User: How does a small helical protein grip a surface that mixes acidic side chains, arginines and a few nonpolar patches? My target is a DUF3052 domain-containing protein from Actinomycetes.

Target: MSTAGHAGGRSTDLCLTAEMMVQELGWDDDVDEDLRRRIEDILGGALVDDNFGERVDAVLLWWRSGDSDLTDELITARTALSGTGFVWLMTPKPARAEHVDPAEVTEAADLAGLHVTSRIDRRDWLGTRLTPSSPPAPRARSSSARQPARW

Starting minibinder: SYYLRYFKEFSPYLRMLLLLKIRALRRKLEKAGGGFAEYYERLDRIEESVEYYYDLYQRQGENEELKRRREEVIEELEEAMREIKEAIAA

Predicted complex (target, then binder):
């Protein structure tokens, strides 16, 4: 039987499948090229860059301490996602000067309405999978019927 | 602006993202310490606008006036973001 019954039955821990659209943000020459190639092989196509302009199934975000604000980057990444999408946040391991405290990742993710669902360990990078949470409730309001100040 | 390209209506998703951004800005102001009362007040007014026009959208749907108001709220938030980041960096 030519259909062995399960092409890609066991996930590679990346939770990616063929033909998913995956946006890459924060690329620089320090990224894990083997991981990128494996991802493109799984997808059957190239990663799209920050100019793509359409919603994507996942975001691969390379972020280093000293870059822009992590919470802002995660909100931007979440805004790019389709309804079932998620983020893979790649951060340098402690041996590097640009390493990122896991507590900082968790806090920024919570503020961006994301939560940790899995991790992967690469030679120089830690990967953290972030999935949309329920949005935060608006601040306790004293009046929802109030008309805003006129502009 | 980024939000104008991606959001054509005042959807529940747009509302959520604007509220998340406002919350993140408040957190940045908290980390920067005191002296930012005017920015907290500005964010409160922007949040009230988000909720007001979202409620209006739910009651009457999209129209040209509501489109303009949505764009104004987004522009106000984007300007507040820039000004807050500059104020904290000073």
């Amino acid at each position: 039987m030519s259909t062995a019954g399960h092409a890609g039955g066991r996930s590679t821990d990346l939770c990616l499948t063929a033909e998913m659209m995956v946006q890459e943000l924060g690329w620089d020459d320090d990224v894990d090229e083997d991981l990128r190639r494996r991802i493109e092989d799984i997808l059957g196509g190239a990663l799209v860059d920050d100019n793509f302009g359409e919603r994507v199934d996942a975001v691969l975000l390379w972020w280093r301490s000293g870059d822009s604000d992590l919470t802002d980057e995660l909100i931007t990444a979440r805004t790019a996602l389709s309804g079932t999408g998620f983020v893979w946040l790649m951060t340098p391991k402690p041996a590097r000067a640009e390493h990122v405290d896991p507590a900082e990742v968790t806090e920024a993710a919570d503020l961006a309405g994301l939560h940790v669902t899995s991790r992967i360990d690469r030679r120089d990078w830690l990967g953290t999978r972030l999935t949309p949470s329920s949005p935060p409730a608006p601040r306790a309001r004293s009046s929802s019927a109030r008309q805003p100040a006129r502009w | 602006s980024y939000y104008l390209r991606y959001f054509k209506e005042f959807s529940p998703y747009l509302r959520m993202l604007l509220l998340l951004k406002i919350r993140a800005l408040r957190r940045k102001l908290e980390k920067a310490g005191g002296g930012f009362a005017e920015y907290y007040e500005r964010l409160d007014r922007i949040e009230e606008s988000v909720e007001y026009y979202y409620d209006l959208y739910q009651r009457q749907g999209e129209n040209e006036e509501l489109k303009r108001r949505r764009e104004e709220v987004i522009e106000e938030l984007e300007e507040a973001m820039r000004e807050i980041k500059e104020a904290i960096a000073a």

Model: It has to match charge and shape together. Nothing here is measured in a lab: structures are predicted, and each effect is judged from the computed interface. Each round alters the parent, the best binder so far.

User: Take E47→R/E48→V. These helix 3 glutamates form salt bridges with target R139 and R146, respectively.

Model: The pair is predicted to impair binding. No reliable pose emerges, but removing two acids and adding a positive charge beside arginines probably spoils the charge match.

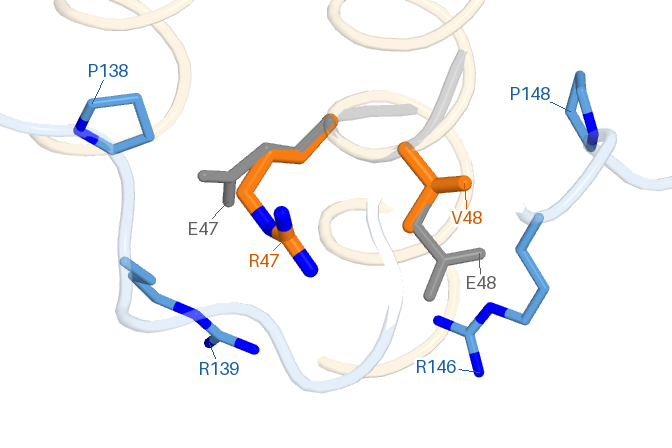
E47→R/E48→V is overlaid on the parent's pose near target R139 and R146, with old side chains gray, new ones orange and target residues blue. These views use one predicted model apiece and draw its polar contacts as dashes; only those that persist from model to model count as bonds in the text.

User: What about Y6→R/M81→Q? Y6 in helix 1 rests against target G53, while M81 in helix 4 has no lasting contact.

Model: This is predicted to improve binding and becomes the parent. R6 skims target D50, N51 and F52, and Q81 hydrogen-bonds to target D72. Binder K85 gains a salt bridge to target D69, though some others disappear. Both substitutions plausibly suit their acidic neighbors, so neither gets sole credit.

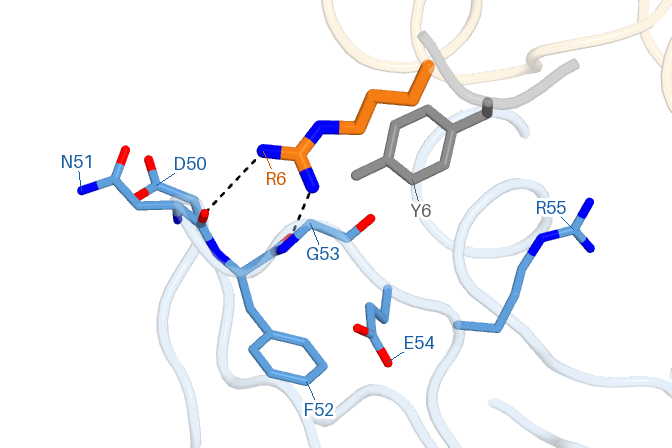
Y6→R is shown beside target D50, N51 and F52.

User: And Y53→A/D55→T? Neither helix 3 residue steadily touches the target in this parent.

Model: Together they are predicted to impair binding. The replacements make no steady contact either, but the binder shifts and its K85 loses target D69, suggesting an indirect effect.

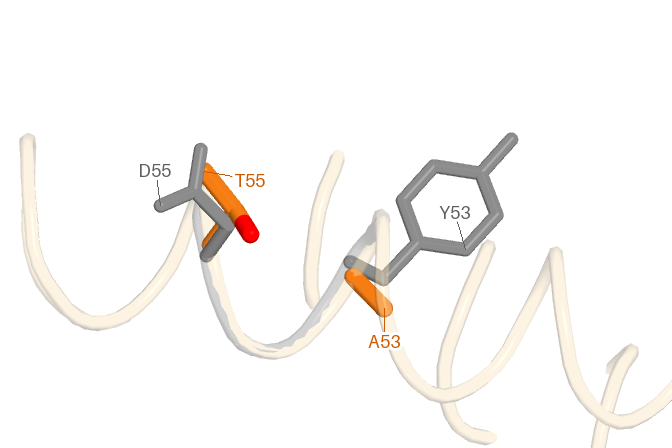
Y53→A/D55→T is shown with the parent overlaid on the new pose.

User: Consider A24→Q/R69→N. A24 in helix 2 sits against target L111, and R69 in helix 4 lies near target R150.

Model: Predicted binding is greatly impaired, and the pose is uncertain. Glutamine may crowd a space that fits alanine, outweighing any relief of arginine repulsion, though the substitutions aren't separated.

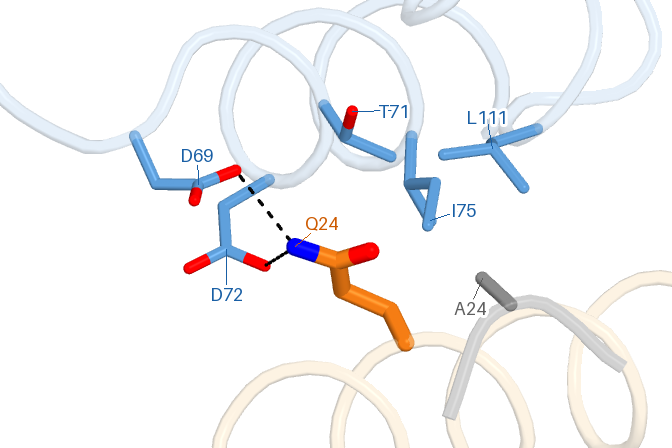
A24→Q is shown near target I75 and L111.

User: What does R23→V do? This helix 2 arginine hydrogen-bonds to the target's D110 backbone and leans on its P136.

Model: It is predicted to leave binding about the same, so the parent stays. Valine only grazes target P136, suggesting that the hydrogen bond is dispensable here.

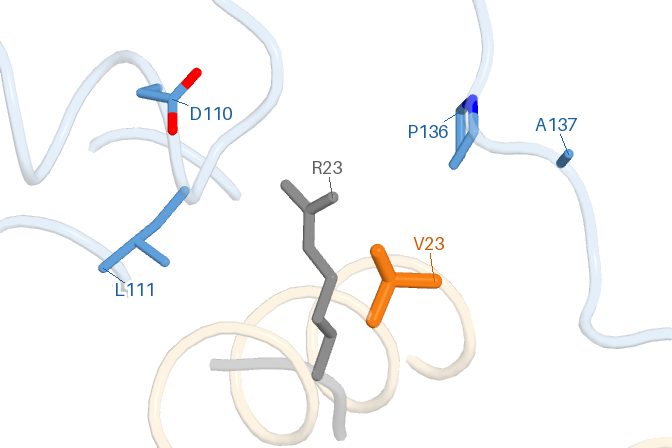
R23→V is shown near target D110 and P136.

User: How about Y13→T/Q81→L? Y13 in helix 2 lies against target R55, and Q81 bonds to target D72.

Model: They are predicted to impair binding severely, leaving no dependable pose. Losing the aromatic ring, the hydrogen bond or both could be responsible.

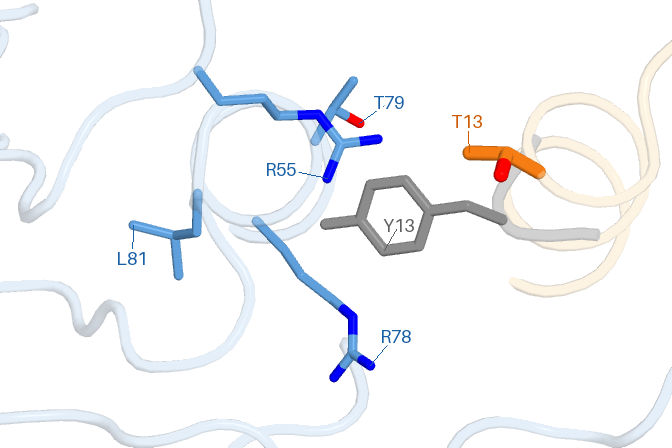
Y13→T is shown near target R55 and R78.

User: And R6→E/L17→P? R6 brushes the target's D50 loop, while L17 in helix 2 contacts target T79.

Model: A large impairment of binding is predicted, with the placement unresolved. Proline may disrupt the helix and glutamate may repel target D50, but their shares are unknown.

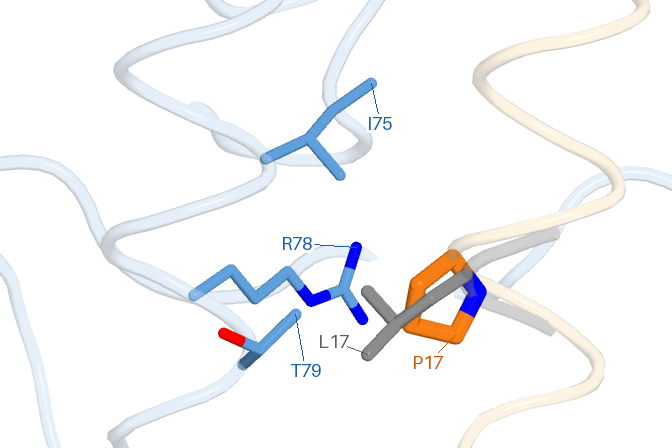
L17→P is overlaid on the parent's pose near target I75, R78 and T79.

User: What of E48→R? E48 has no persistent target partner in this parent.

Model: It is predicted to impair binding. There is no trustworthy pose to explain why, although the reversed charge might repel nearby target R146.

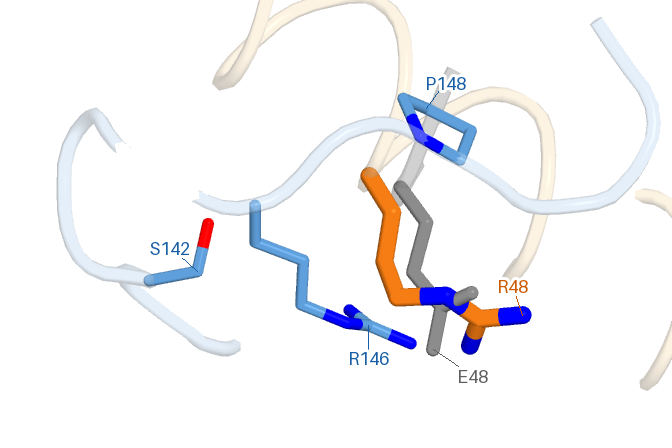
E48→R is shown near target S142, R146 and P148.

User: Take L20→H. This helix 2 leucine nestles against target R78 and P136.

Model: Histidine is predicted to impair binding and gives no clear pose. Its rigid, polar ring probably fits this spot less well than leucine.

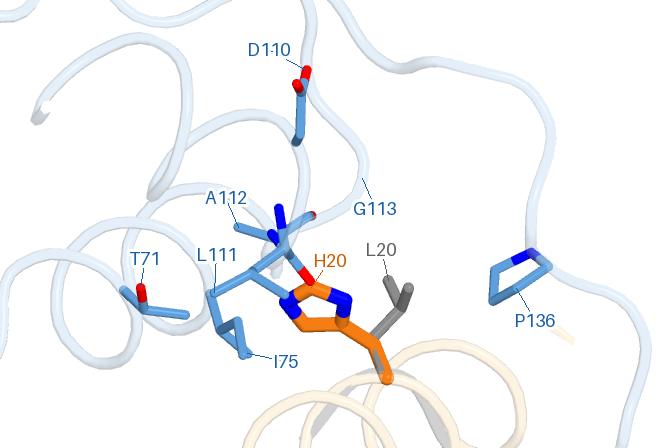
L20→H is overlaid on the parent's pose near target I75, A112 and P136.

User: And L20→V, at the same contacts?

Model: Valine is predicted to impair binding sharply, again without a settled pose. It is shorter and less comfortable in helices, so the two rounds suggest that leucine's shape matters beyond being nonpolar.

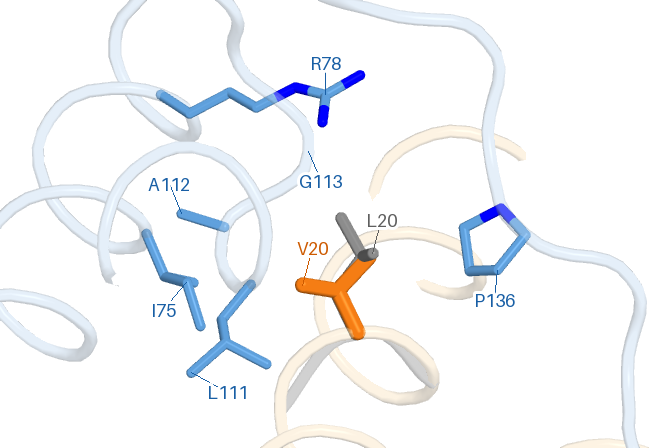
L20→V is overlaid on the parent's pose near target R78, A112 and P136.

User: What about Q81→L alone, replacing the hydrogen-bond partner of target D72?

Model: That is predicted to impair binding. Leucine scarcely reaches target D72 and binder K85 loses target D69, despite new packing by binder Y3 and R23. The acid seems to prefer a polar partner. The larger loss with Y13→T/Q81→L suggests that Y13 contributes too.

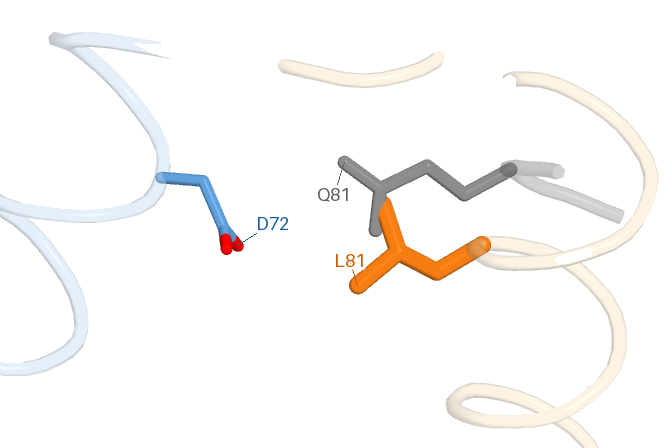
Q81→L is shown beside target D72.

User: Consider F7→W/M16→R. F7, in a loop, contacts target T79, and M16 in helix 2 grazes target R78.

Model: Predicted binding is heavily impaired, with no convincing pose. Tryptophan may be too bulky, or the new arginine may repel target R78.

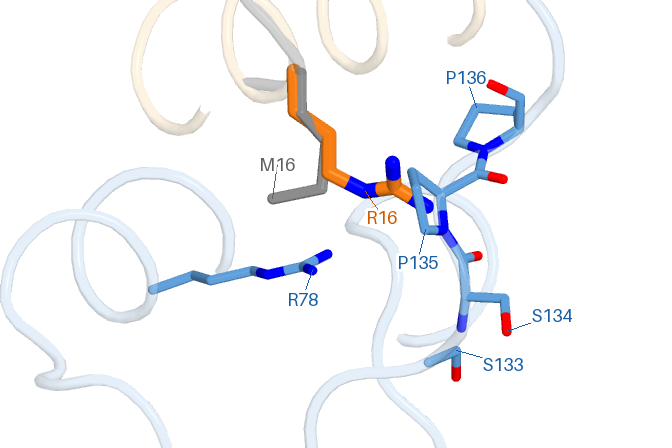
M16→R is overlaid on the parent's pose near target R78 and P135.

User: How does R15→Y fare? This helix 2 arginine lightly touches target P138.

Model: It is predicted to improve binding greatly and becomes the parent. The tyrosine has no steady target contact, but the binder repositions. Its Y3 meets target T79, and its R27 and K28 pair with target E107 and D72. Meanwhile binder Y13, K21 and K85 lose target R55, D72 and D69, respectively. The benefit seems indirect, perhaps from removing a positive charge near the target's arginine-rich tail.

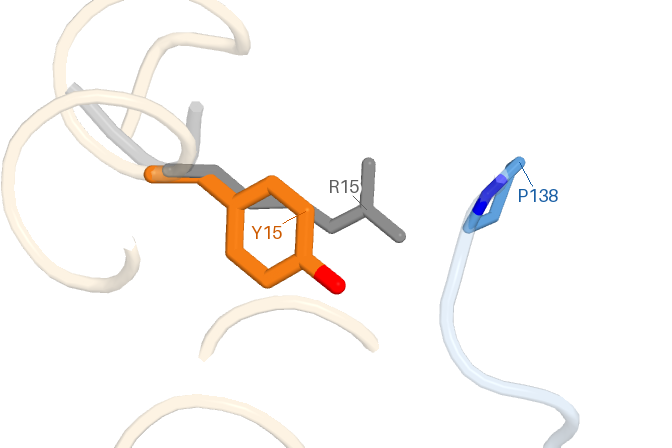
R15→Y is shown near target P138.

User: And K31→Y? This helix 2 lysine forms a salt bridge with target E107.

Model: The substitution is predicted to impair binding strongly, and no reliable pose remains. Tyrosine cannot supply the positive charge, which likely explains the loss.

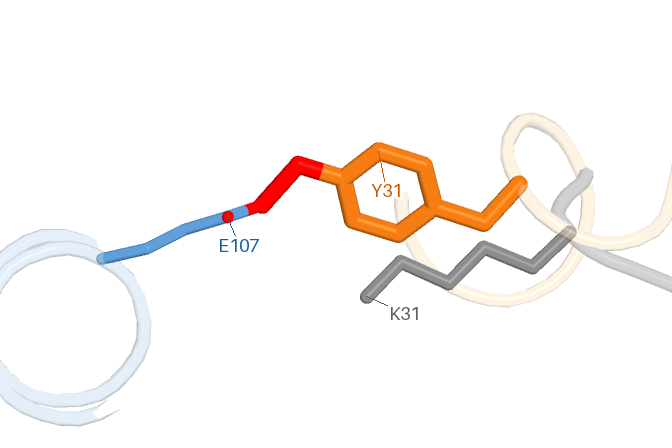
K31→Y is shown beside target E107.

User: What about R6→L? R6 now just brushes target G53.

Model: Leucine is predicted to impair binding substantially, although it lies against target E54 and binder M16 and K28 gain packing. Arginine may offer attraction to this acidic loop even with little direct contact.

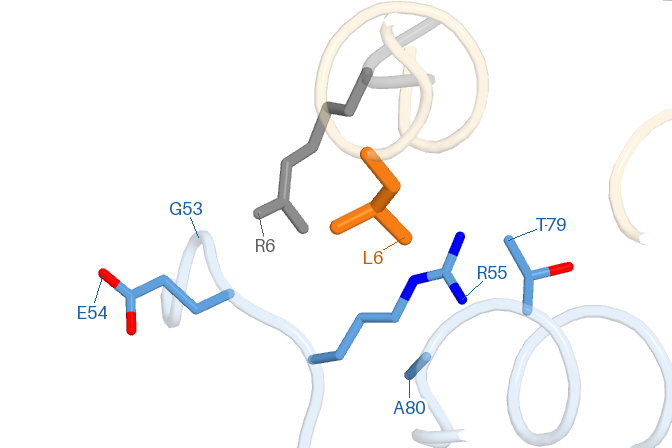
R6→L is shown near target G53 and E54, with the parent overlaid on the new pose.

User: Take R59→L, at a helix 3 position without steady target contact.

Model: Predicted binding is greatly impaired. Leucine also finds no partner, while binder E47 loses its salt bridge to target R139 and binder E51 packs there instead. That loss may matter, but the contacts don't explain how it arises.

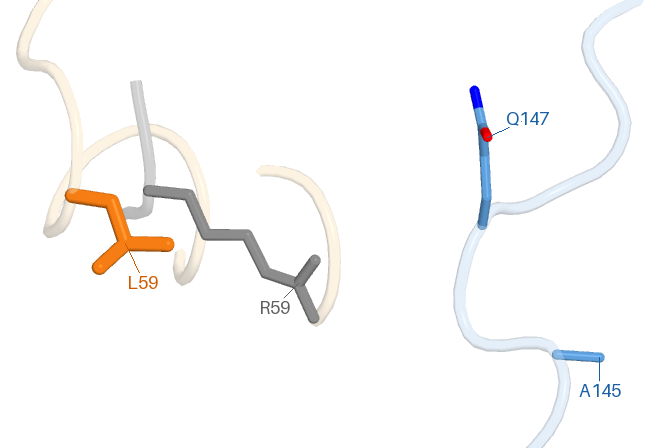
R59→L is shown near target A145 and Q147.

User: And D55→Y? D55 now forms a salt bridge with target R141.

Model: It is predicted to impair binding severely. Tyrosine settles against target A145, the pose moves, and binder L20 leaves target G113. New contacts, including binder D44 with target R139, apparently cannot replace the lost charge pair.

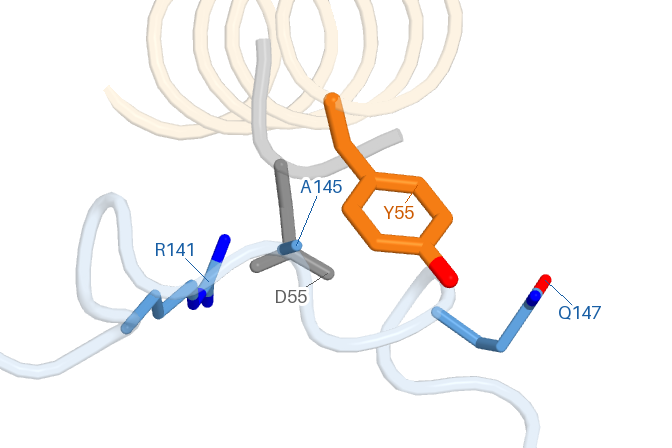
D55→Y is shown near target R141 and A145.

User: What of F7→Y/L17→E? F7 now rests on target R55, and L17 on target R78 and T79.

Model: These are predicted to impair binding greatly. In a shifted pose, Y7 grazes target T79, while E17 contacts target I75 and T79 and hydrogen-bonds to T76. Binder Y13 loses its bond to the target's R78 backbone, and binder L20 leaves target A112. Partly burying a charge could be costly, though F7→Y may contribute.

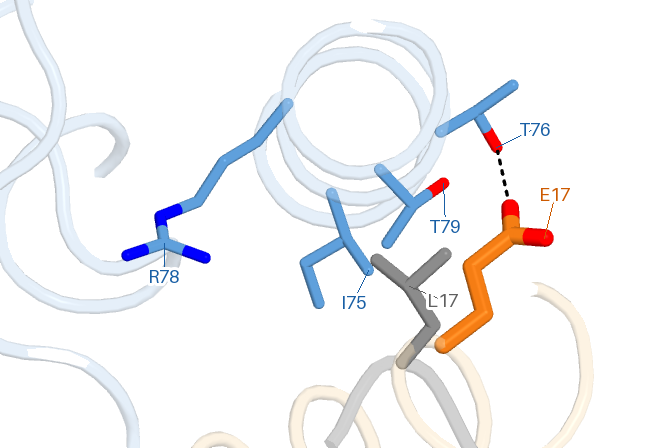
L17→E is shown near target I75, T76, R78 and T79.

User: Which design comes out best, and what does this target want?

Model: The best carries Y6→R/R15→Y/M81→Q and is predicted to bind far better than the start.

Its sequence: SYYLRRFKEFSPYLYMLLLLKIRALRRKLEKAGGGFAEYYERLDRIEESVEYYYDLYQRQGENEELKRRREEVIEELEEAQREIKEAIAA

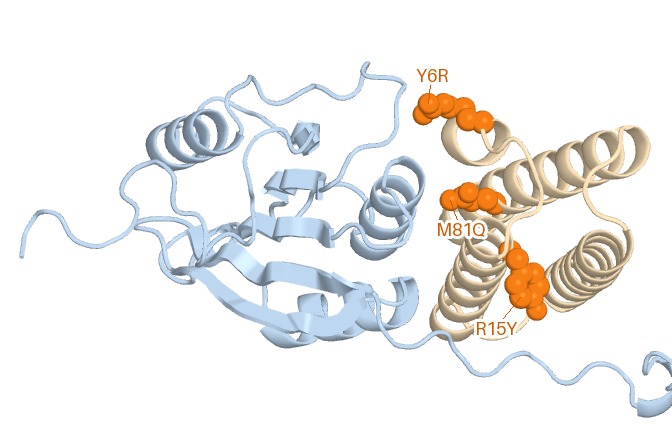
The final complex shows the target in pale blue and the binder in pale orange, with Y6→R/R15→Y/M81→Q as orange spheres.

The predictions favor a packed center surrounded by matched charges. Binder L17 covers target R78 and T79, binder L20 meets target A112 and G113, and binder Y13 bonds to the target's R78 backbone. Binder Y3, L4 and F7 extend the packing.

Toward the target's acids, they favor positive or hydrogen-bonding side chains: binder R27 and K31 for E107, K28 and K85 around D72, glutamine at 81 and arginine at 6. Toward target R139 and R141, they favor the binder acids E47 and D55. Binder Y15 and R59 are preferred despite lacking steady contacts.

They disfavor trading salt bridges for aromatic rings, reshaping L20, and adding positive charge near the target's tail. Proline or glutamate at binder position 17 and extra bulk at 24 also look unfavorable, though that evidence comes only from paired substitutions.